The starting design is a nanobody that sits against the ribosomal silencing factor RsfS from Spirochaetota, using all three CDR loops and part of its framework. All structures and binding effects described here are inferred by computation rather than observed in experiments.

Target sequence: MKRAALALAEEISSHKGENTVLIDLTGKSSWTDYFLISTVNSLGHLKGMVRNVKERLAELGVELLQRHKRIGEDGWELIDCGFLVIHLMTKEMRDFYDLERLWFEGDVIFRE

Starting binder sequence: QVQLVESGGGLVQAGGSLRLSCAASGSISRIFVMGWYRQAPGKERELVAAINLVKDKTYYADSVKGRFTISRDNAKNTVYLQMNSLKPEDTAVYYCAATGPGGREFYWGQGTQVTVSS

A model of the two together, with the target as the first chain:
Amino acid sequence: MKRAALALAEEISSHKGENTVLIDLTGKSSWTDYFLISTVNSLGHLKGMVRNVKERLAELGVELLQRHKRIGEDGWELIDCGFLVIHLMTKEMRDFYDLERLWFEGDVIFRE
Amino acid sequence: QVQLVESGGGLVQAGGSLRLSCAASGSISRIFVMGWYRQAPGKERELVAAINLVKDKTYYADSVKGRFTISRDNAKNTVYLQMNSLKPEDTAVYYCAATGPGGREFYWGQGTQVTVSS
Repeated sequence: MKRAALALAEEISSHKGENTVLIDLTGKSSWTDYFLISTVNSLGHLKGMVRNVKERLAELGVELLQRHKRIGEDGWELIDCGFLVIHLMTKEMRDFYDLERLWFEGDVIFRE
Repeated sequence: QVQLVESGGGLVQAGGSLRLSCAASGSISRIFVMGWYRQAPGKERELVAAINLVKDKTYYADSVKGRFTISRDNAKNTVYLQMNSLKPEDTAVYYCAATGPGGREFYWGQGTQVTVSS
């Protein structure tokens, strides 16, 4: 699971995701084991990145959880694998939500 | 679970004002952002305004900046959307929304109709 989370962080960074951060929450939260967040520079970049991430997850044999639908959310995509939660956000949305501040107890194991 | 109940919608003439309310109940300690989306006929639902309850920071869509104001009453677990200088283009169903930590939990109200006539 840690190897898959790291592979996704590297995939996102290689496709020009900015400020890609992977936080290890194992043993510190019941919510998820890994929190991954990265910044995209446009809605087109976001759409392309979502496809790249889903393809990489399929290659790794990782299944997505079914979630409540989000409709009309521009500039933020959540990809939920259960053990790993991936946030792809524009800078404006990332600054507004500031999700990674909520996980200050976790260990950062990837940052580019 | 979280339940969201909207009120305050209605019919108003262009240039008028309305105030929407959204009361949250249930597991409300898990909510960190509340906001308003709207959906006009034939369009996708769009984010209008939101407030980060932890940082006390607000967001507004460009189309409503200067006209709409989001606020909250923590004692009542309620957020408000004050809509001034209303235009026919603001006609939509307005949905209250709330999200928990990490964005995994997302809750919707049932929506309230706002109709702005010329």

Numbering is sequential along each chain and follows no antibody scheme. In CDR1, Phe32 rests on target Leu99 and Leu102, and Val33 on target Phe96 and Tyr97. CDR2 surrounds the same Phe96 with Ala50, Asn52, Lys57 and Tyr59. In CDR3, the backbones of Gly102 and Gly103 hydrogen-bond to target His87 and Arg70, respectively, while framework Arg45 lies against target Ile71.

## Candidate 1: R104I

The R104I variant is predicted to be an improved binder. In CDR3, Arg104 forms a salt bridge with target Asp80 and hydrogen-bonds to the backbone of target Trp31 and Gly82. Isoleucine gives up these bonds but packs against Trp31 and Asp80, and the framework gains contacts with target Glu73 and Asp74. A compact nonpolar side chain may let the whole binder seat better. This candidate becomes the current lead.

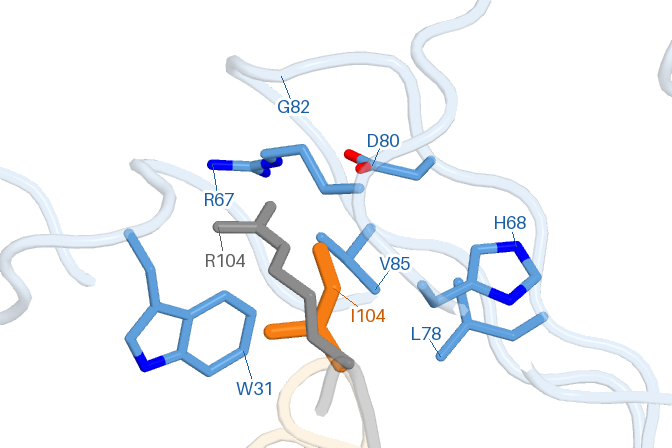
R104I near target Trp31, Asp80 and Gly82, with the old side chain in gray, the new one in orange and target residues in blue. Each close-up shows one of several predicted models, with close polar atoms joined by dashes; only those that persist from model to model count as bonds in the text.

## Candidate 2: T58I

Under T58I, the computed affinity stays about the same. Threonine and isoleucine alike only graze target Phe96 from this CDR2 position, which probably explains the indifference. The replacement is not kept.

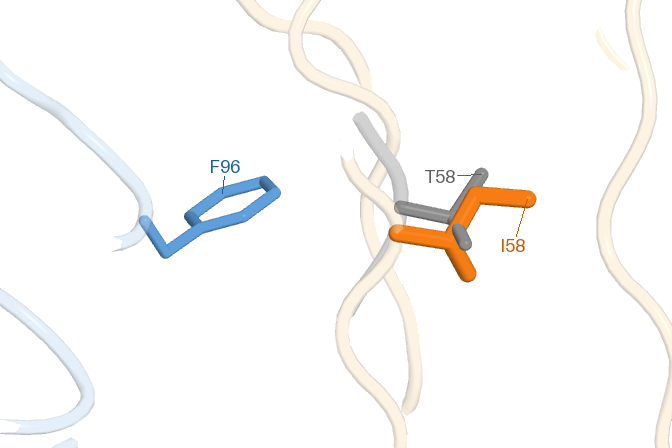
T58I beside target Phe96.

## Candidate 3: G102N

Carrying G102N, the modelled complex appears about as stable as that of the current lead. The CDR3 backbone hydrogen bond to target His87 gives way to asparagine packing against target Trp31. Loss and gain may cancel, and the lead is unchanged.

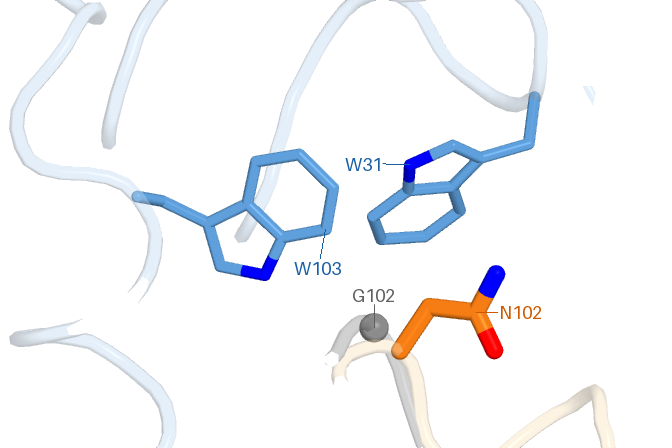
G102N with target Trp31 and Trp103.

## Candidate 4: I104K

For the I104K variant, binding is predicted to deteriorate. Lysine restores the salt bridge to target Asp80 and a hydrogen bond to the backbone of target Trp31. However, framework Arg45 and Trp108 lose their hydrogen bonds to the target backbone at Glu73 and Lys69. As with arginine, pairing the charges seems to come at a cost elsewhere, and Ile104 stays.

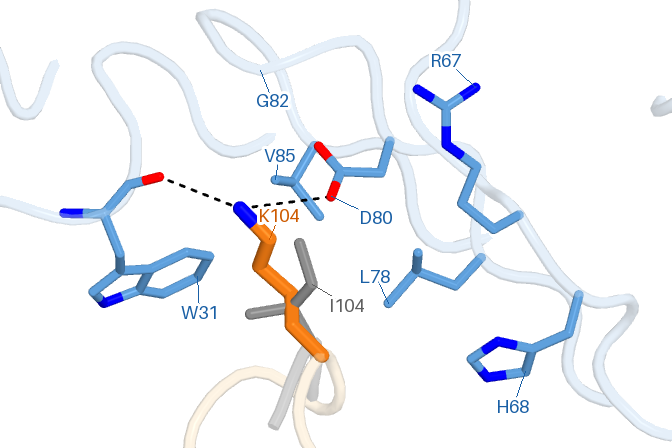
I104K among target Trp31, Asp80 and Val85.

## Candidate 5: V33L

Once V33L is in the sequence, affinity is expected to be far lower. Binder Val33 fits against target Phe96 and Tyr97, whereas the leucine variant cannot be placed reliably. The longer side chain might crowd these rings, but no dependable contacts confirm this. Valine is retained.

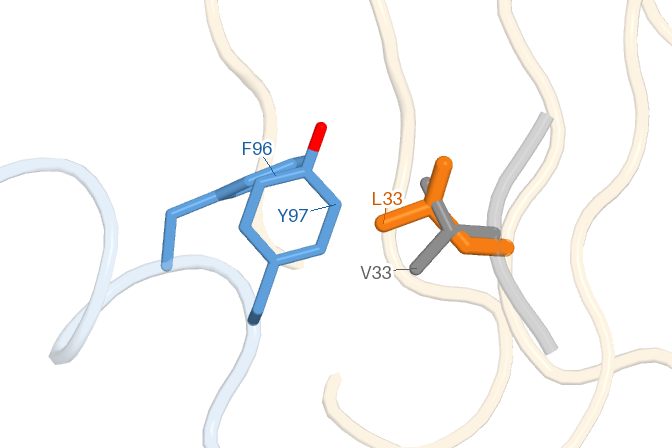
V33L beside target Phe96 and Tyr97.

## Candidate 6: G103K

The G103K variant is predicted to be a severely impaired binder. In the current lead, Gly103 lightly brushes target Trp76, Leu78, His87 and Leu99. Lysine reaches target Ile71 and Trp76 and pairs with target Asp74, but framework Glu44 and Arg45 lose their hold on that region. The new side chain appears to displace existing interactions, and it is not kept.

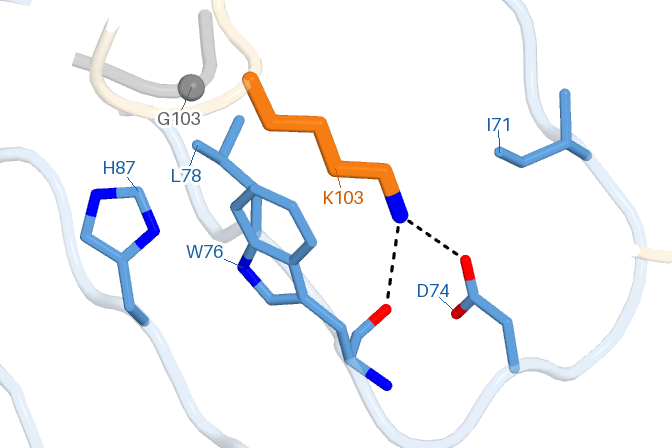
G103K with target Ile71, Asp74 and Trp76.

## Candidate 7: V33S and F106L

Under V33S and F106L, the predicted affinity falls steeply. Binder Ser33 keeps contact with target Tyr97 but not Phe96. In CDR3, Phe106 lies against target Arg70, which leucine only skims, and framework contacts with target Glu73 and Met93 also disappear. Reduced packing at either position could be responsible, and neither replacement is carried forward.

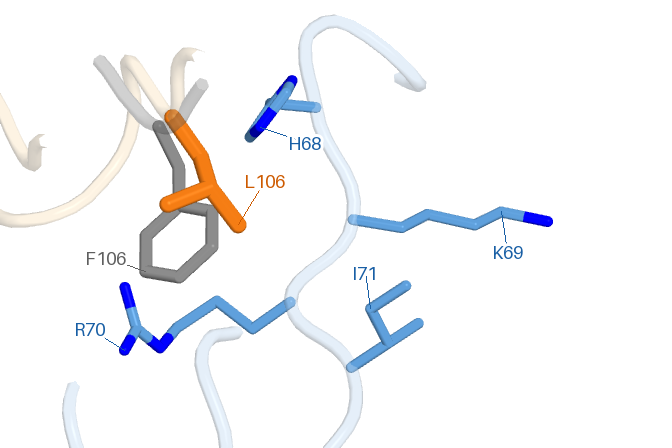
F106L near target Lys69, Arg70 and Ile71.

## Candidate 8: V33G and P101N

With V33G and P101N, the modelled complex is about as stable as that of the current lead. Binder Gly33 loses nearly all of valine's packing on target Phe96 and Tyr97. In CDR3, where proline only brushes target Leu102, Asn101 packs against and hydrogen-bonds to target Trp31, and nearby loop residues add contacts. These gains may offset the loss, although the two effects cannot be separated. The lead stands.

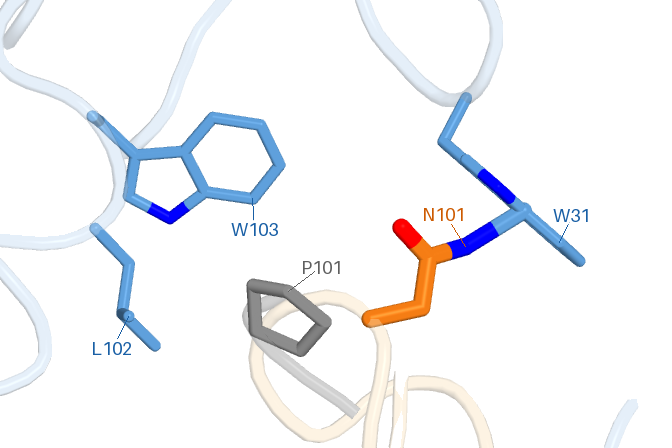
P101N with target Trp31, Leu102 and Trp103.

## Candidate 9: G102M

For the G102M variant, predicted binding improves. Methionine keeps glycine's backbone hydrogen bond to target His87 and adds packing against target Trp31, Thr32, Phe35, Val85 and Trp103. Binder Pro101 also engages that Trp103. The flexible, nonpolar chain seems to fill a largely hydrophobic pocket that the shorter, polar asparagine does not. This candidate, carrying R104I and G102M, becomes the current lead.

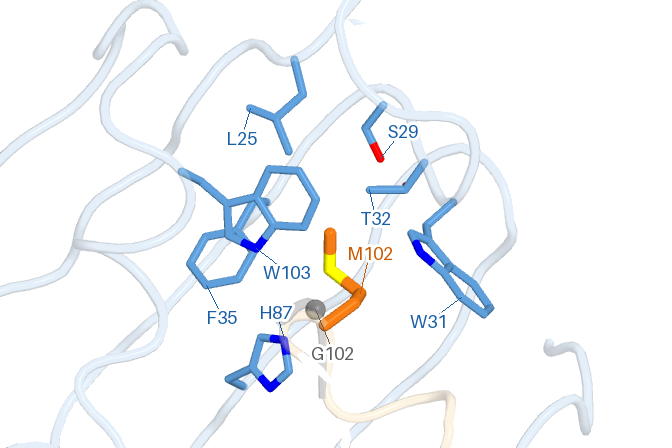
G102M among target Trp31, Thr32, Phe35, His87 and Trp103.

## Candidate 10: T58I and F106R

Once T58I and F106R are in place, the expected affinity is lower. Binder position 58 still hardly meets target Phe96. Binder Arg106 gains a salt bridge to target Glu73 but replaces phenylalanine's packing on target Arg70 with a close approach of like charges. Framework contacts with target Asp74 and Met93 are lost. Since T58I alone is neutral in an earlier lead, F106R is the likelier cause, though it is not isolated. Neither is adopted here.

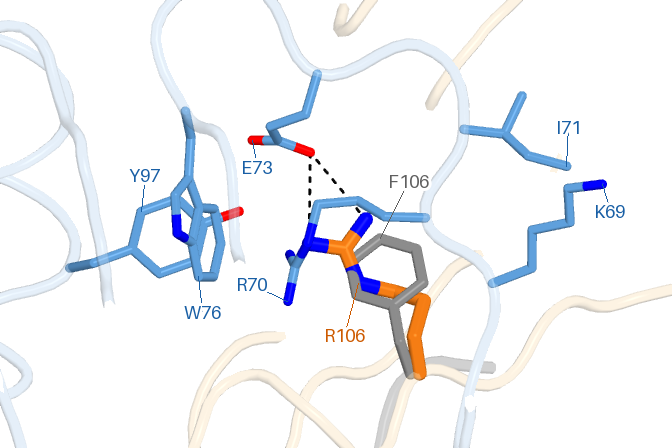
F106R near target Arg70, Ile71 and Glu73.

## Candidate 11: G103A

The G103A variant is modelled as a greatly impaired binder. Alanine turns glycine's glancing contact with target Trp76 into packing, but binder Pro101 loses its hydrogen bond to target Trp103, and binder Met102 leaves target Val85. Even a methyl group seems enough to shift CDR3, so glycine stays.

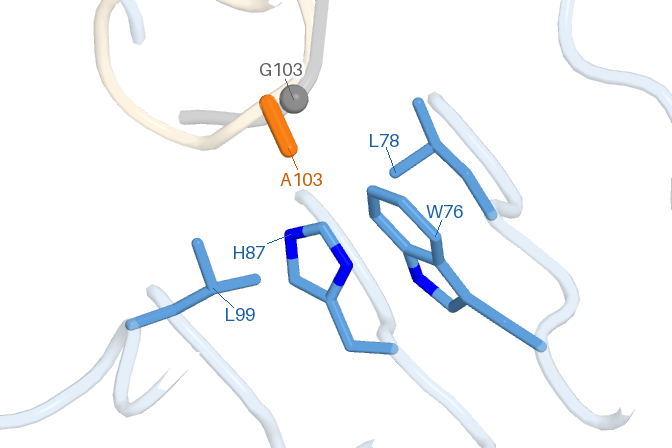
G103A beside target Trp76, Leu78 and His87.

## Candidate 12: F32L

Under F32L, the computed affinity moves downward. In the current lead, Phe32 spans target Tyr97, Leu99 and Leu102, whereas leucine reaches only Leu102. Binder Pro101 and Met102 also lose contacts, suggesting that the CDR1 ring helps to position CDR3. Phenylalanine is retained.

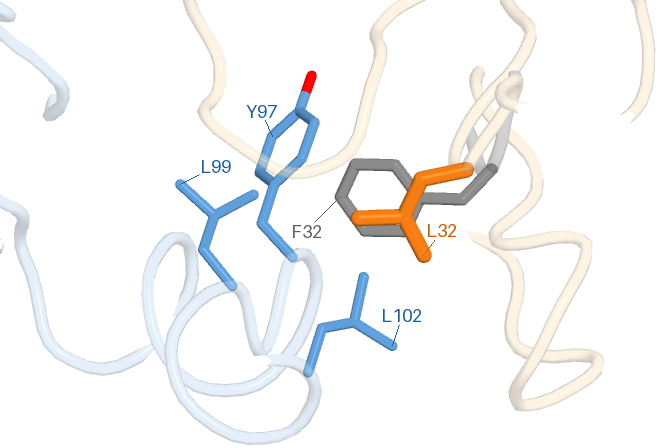
F32L with target Tyr97, Leu99 and Leu102.

## Candidate 13: K55S and F106R

Carrying K55S and F106R, the modelled complex appears more stable than that of the current lead. In CDR2, Ser55 gives up lysine's salt bridge to target Asp98, while nearby Lys57 gains a hydrogen bond to the backbone of target Asp95. Binder Arg106 again trades packing on target Arg70 for a salt bridge to target Glu73. It remains near Arg70's like charge but now also hydrogen-bonds to the backbone of target Ile71, and framework Tyr37 and Leu47 engage Glu73. The contrast with candidate 10 suggests that the effect of F106R depends on context, or that K55S outweighs it. Both replacements enter the lead.

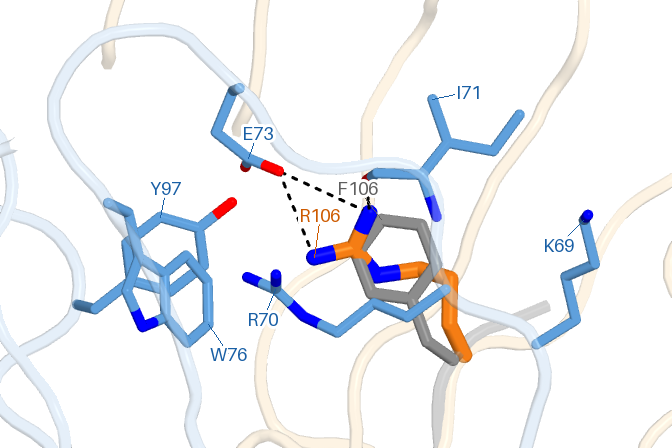
F106R with target Arg70, Ile71 and Glu73.

## Candidate 14: G103A

For G103A in the new lead, binding is predicted to deteriorate. Glycine's backbone hydrogen bond to target Arg70 is exchanged for packing on target Trp76, and binder Arg45, Pro101 and Ile104 each lose an interaction. The loop again seems unable to take a side chain here without moving, and the replacement is dropped.

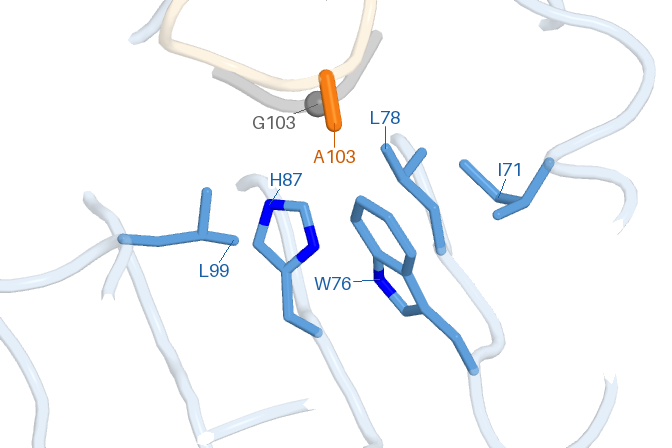
G103A near target Ile71, Trp76 and Leu78.

## Candidate 15: M102N and G103A

Once M102N and G103A are introduced, the computed affinity is lower. Binder Asn102 retains only target Trp31 from methionine's pocket and loses the hydrogen bond to target His87. Binder Ala103 again swaps target Arg70 for Trp76. Both changes plausibly contribute, and neither is kept.

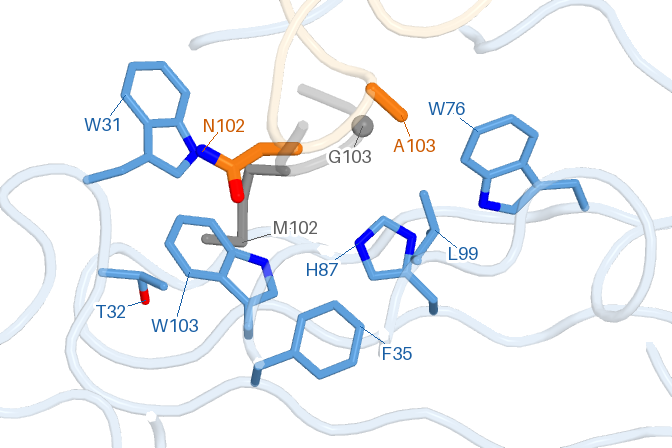
M102N and G103A among target Trp31, Phe35, Trp76 and His87.

## Candidate 16: F32G

The F32G variant is predicted to be a much poorer binder. Removing the ring ends its packing on target Leu102 and leaves no persistent contact at this position. Binder Met102 and Ile104 also slip from target Val85 and Leu78, again consistent with Phe32 supporting CDR3. The lead is unchanged.

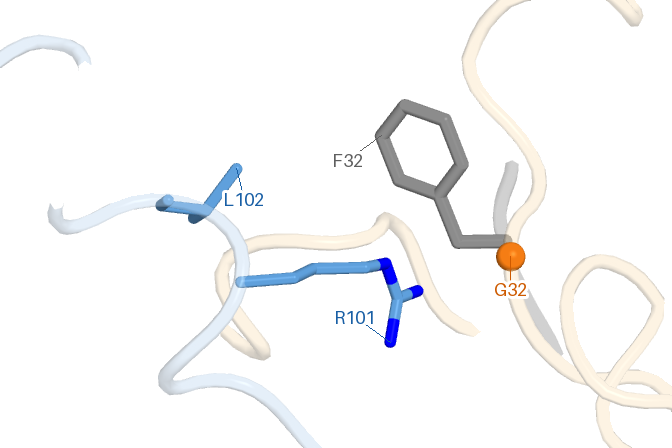
F32G beside target Arg101 and Leu102.

## The resulting design

The best design overall is candidate 13, which carries K55S, G102M, R104I and F106R. It is predicted to bind far better than the starting design, and its interface is modelled with confidence.

Final binder sequence: QVQLVESGGGLVQAGGSLRLSCAASGSISRIFVMGWYRQAPGKERELVAAINLVSDKTYYADSVKGRFTISRDNAKNTVYLQMNSLKPEDTAVYYCAATGPMGIERYWGQGTQVTVSS

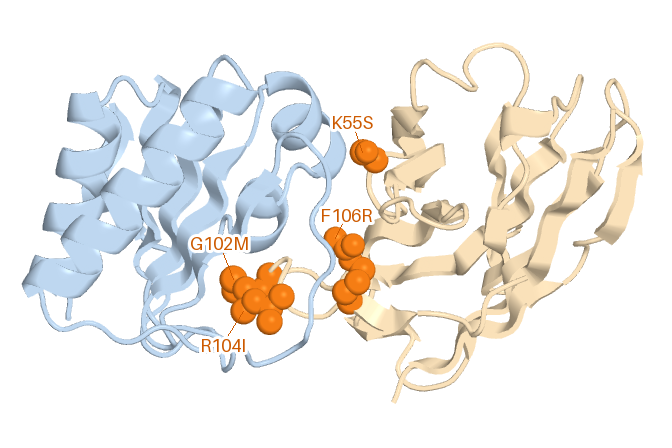
The final complex, with the target in pale blue, the binder in pale orange and side chains that differ from the start as orange spheres.

Against RsfS, the predictions favor a CDR3 with two nonpolar side chains flanking a glycine. Binder Met102 fills the pocket around target Trp31, Phe35 and Trp103, while binder Ile104 now lies against target Arg67, His68, Leu78 and Val85. In CDR1, they favor an aromatic ring at position 32 against target Leu102 and a compact valine at 33 against target Phe96 and Tyr97, although glycine at 33 is tolerated alongside P101N. Binder Ala50, Asn52 and Tyr59, which are never varied, complete the packing around target Phe96. Binder Arg106 joins the framework in holding target Ile71 and Glu73, but is supported only in combination with Ser55.

In the binder, the predictions argue against adding a side chain at 103, placing a positive charge at 104, shrinking the residue at 32 or enlarging the one at 33. They also discourage pursuing a new salt bridge or packing contact at the expense of the surrounding interface.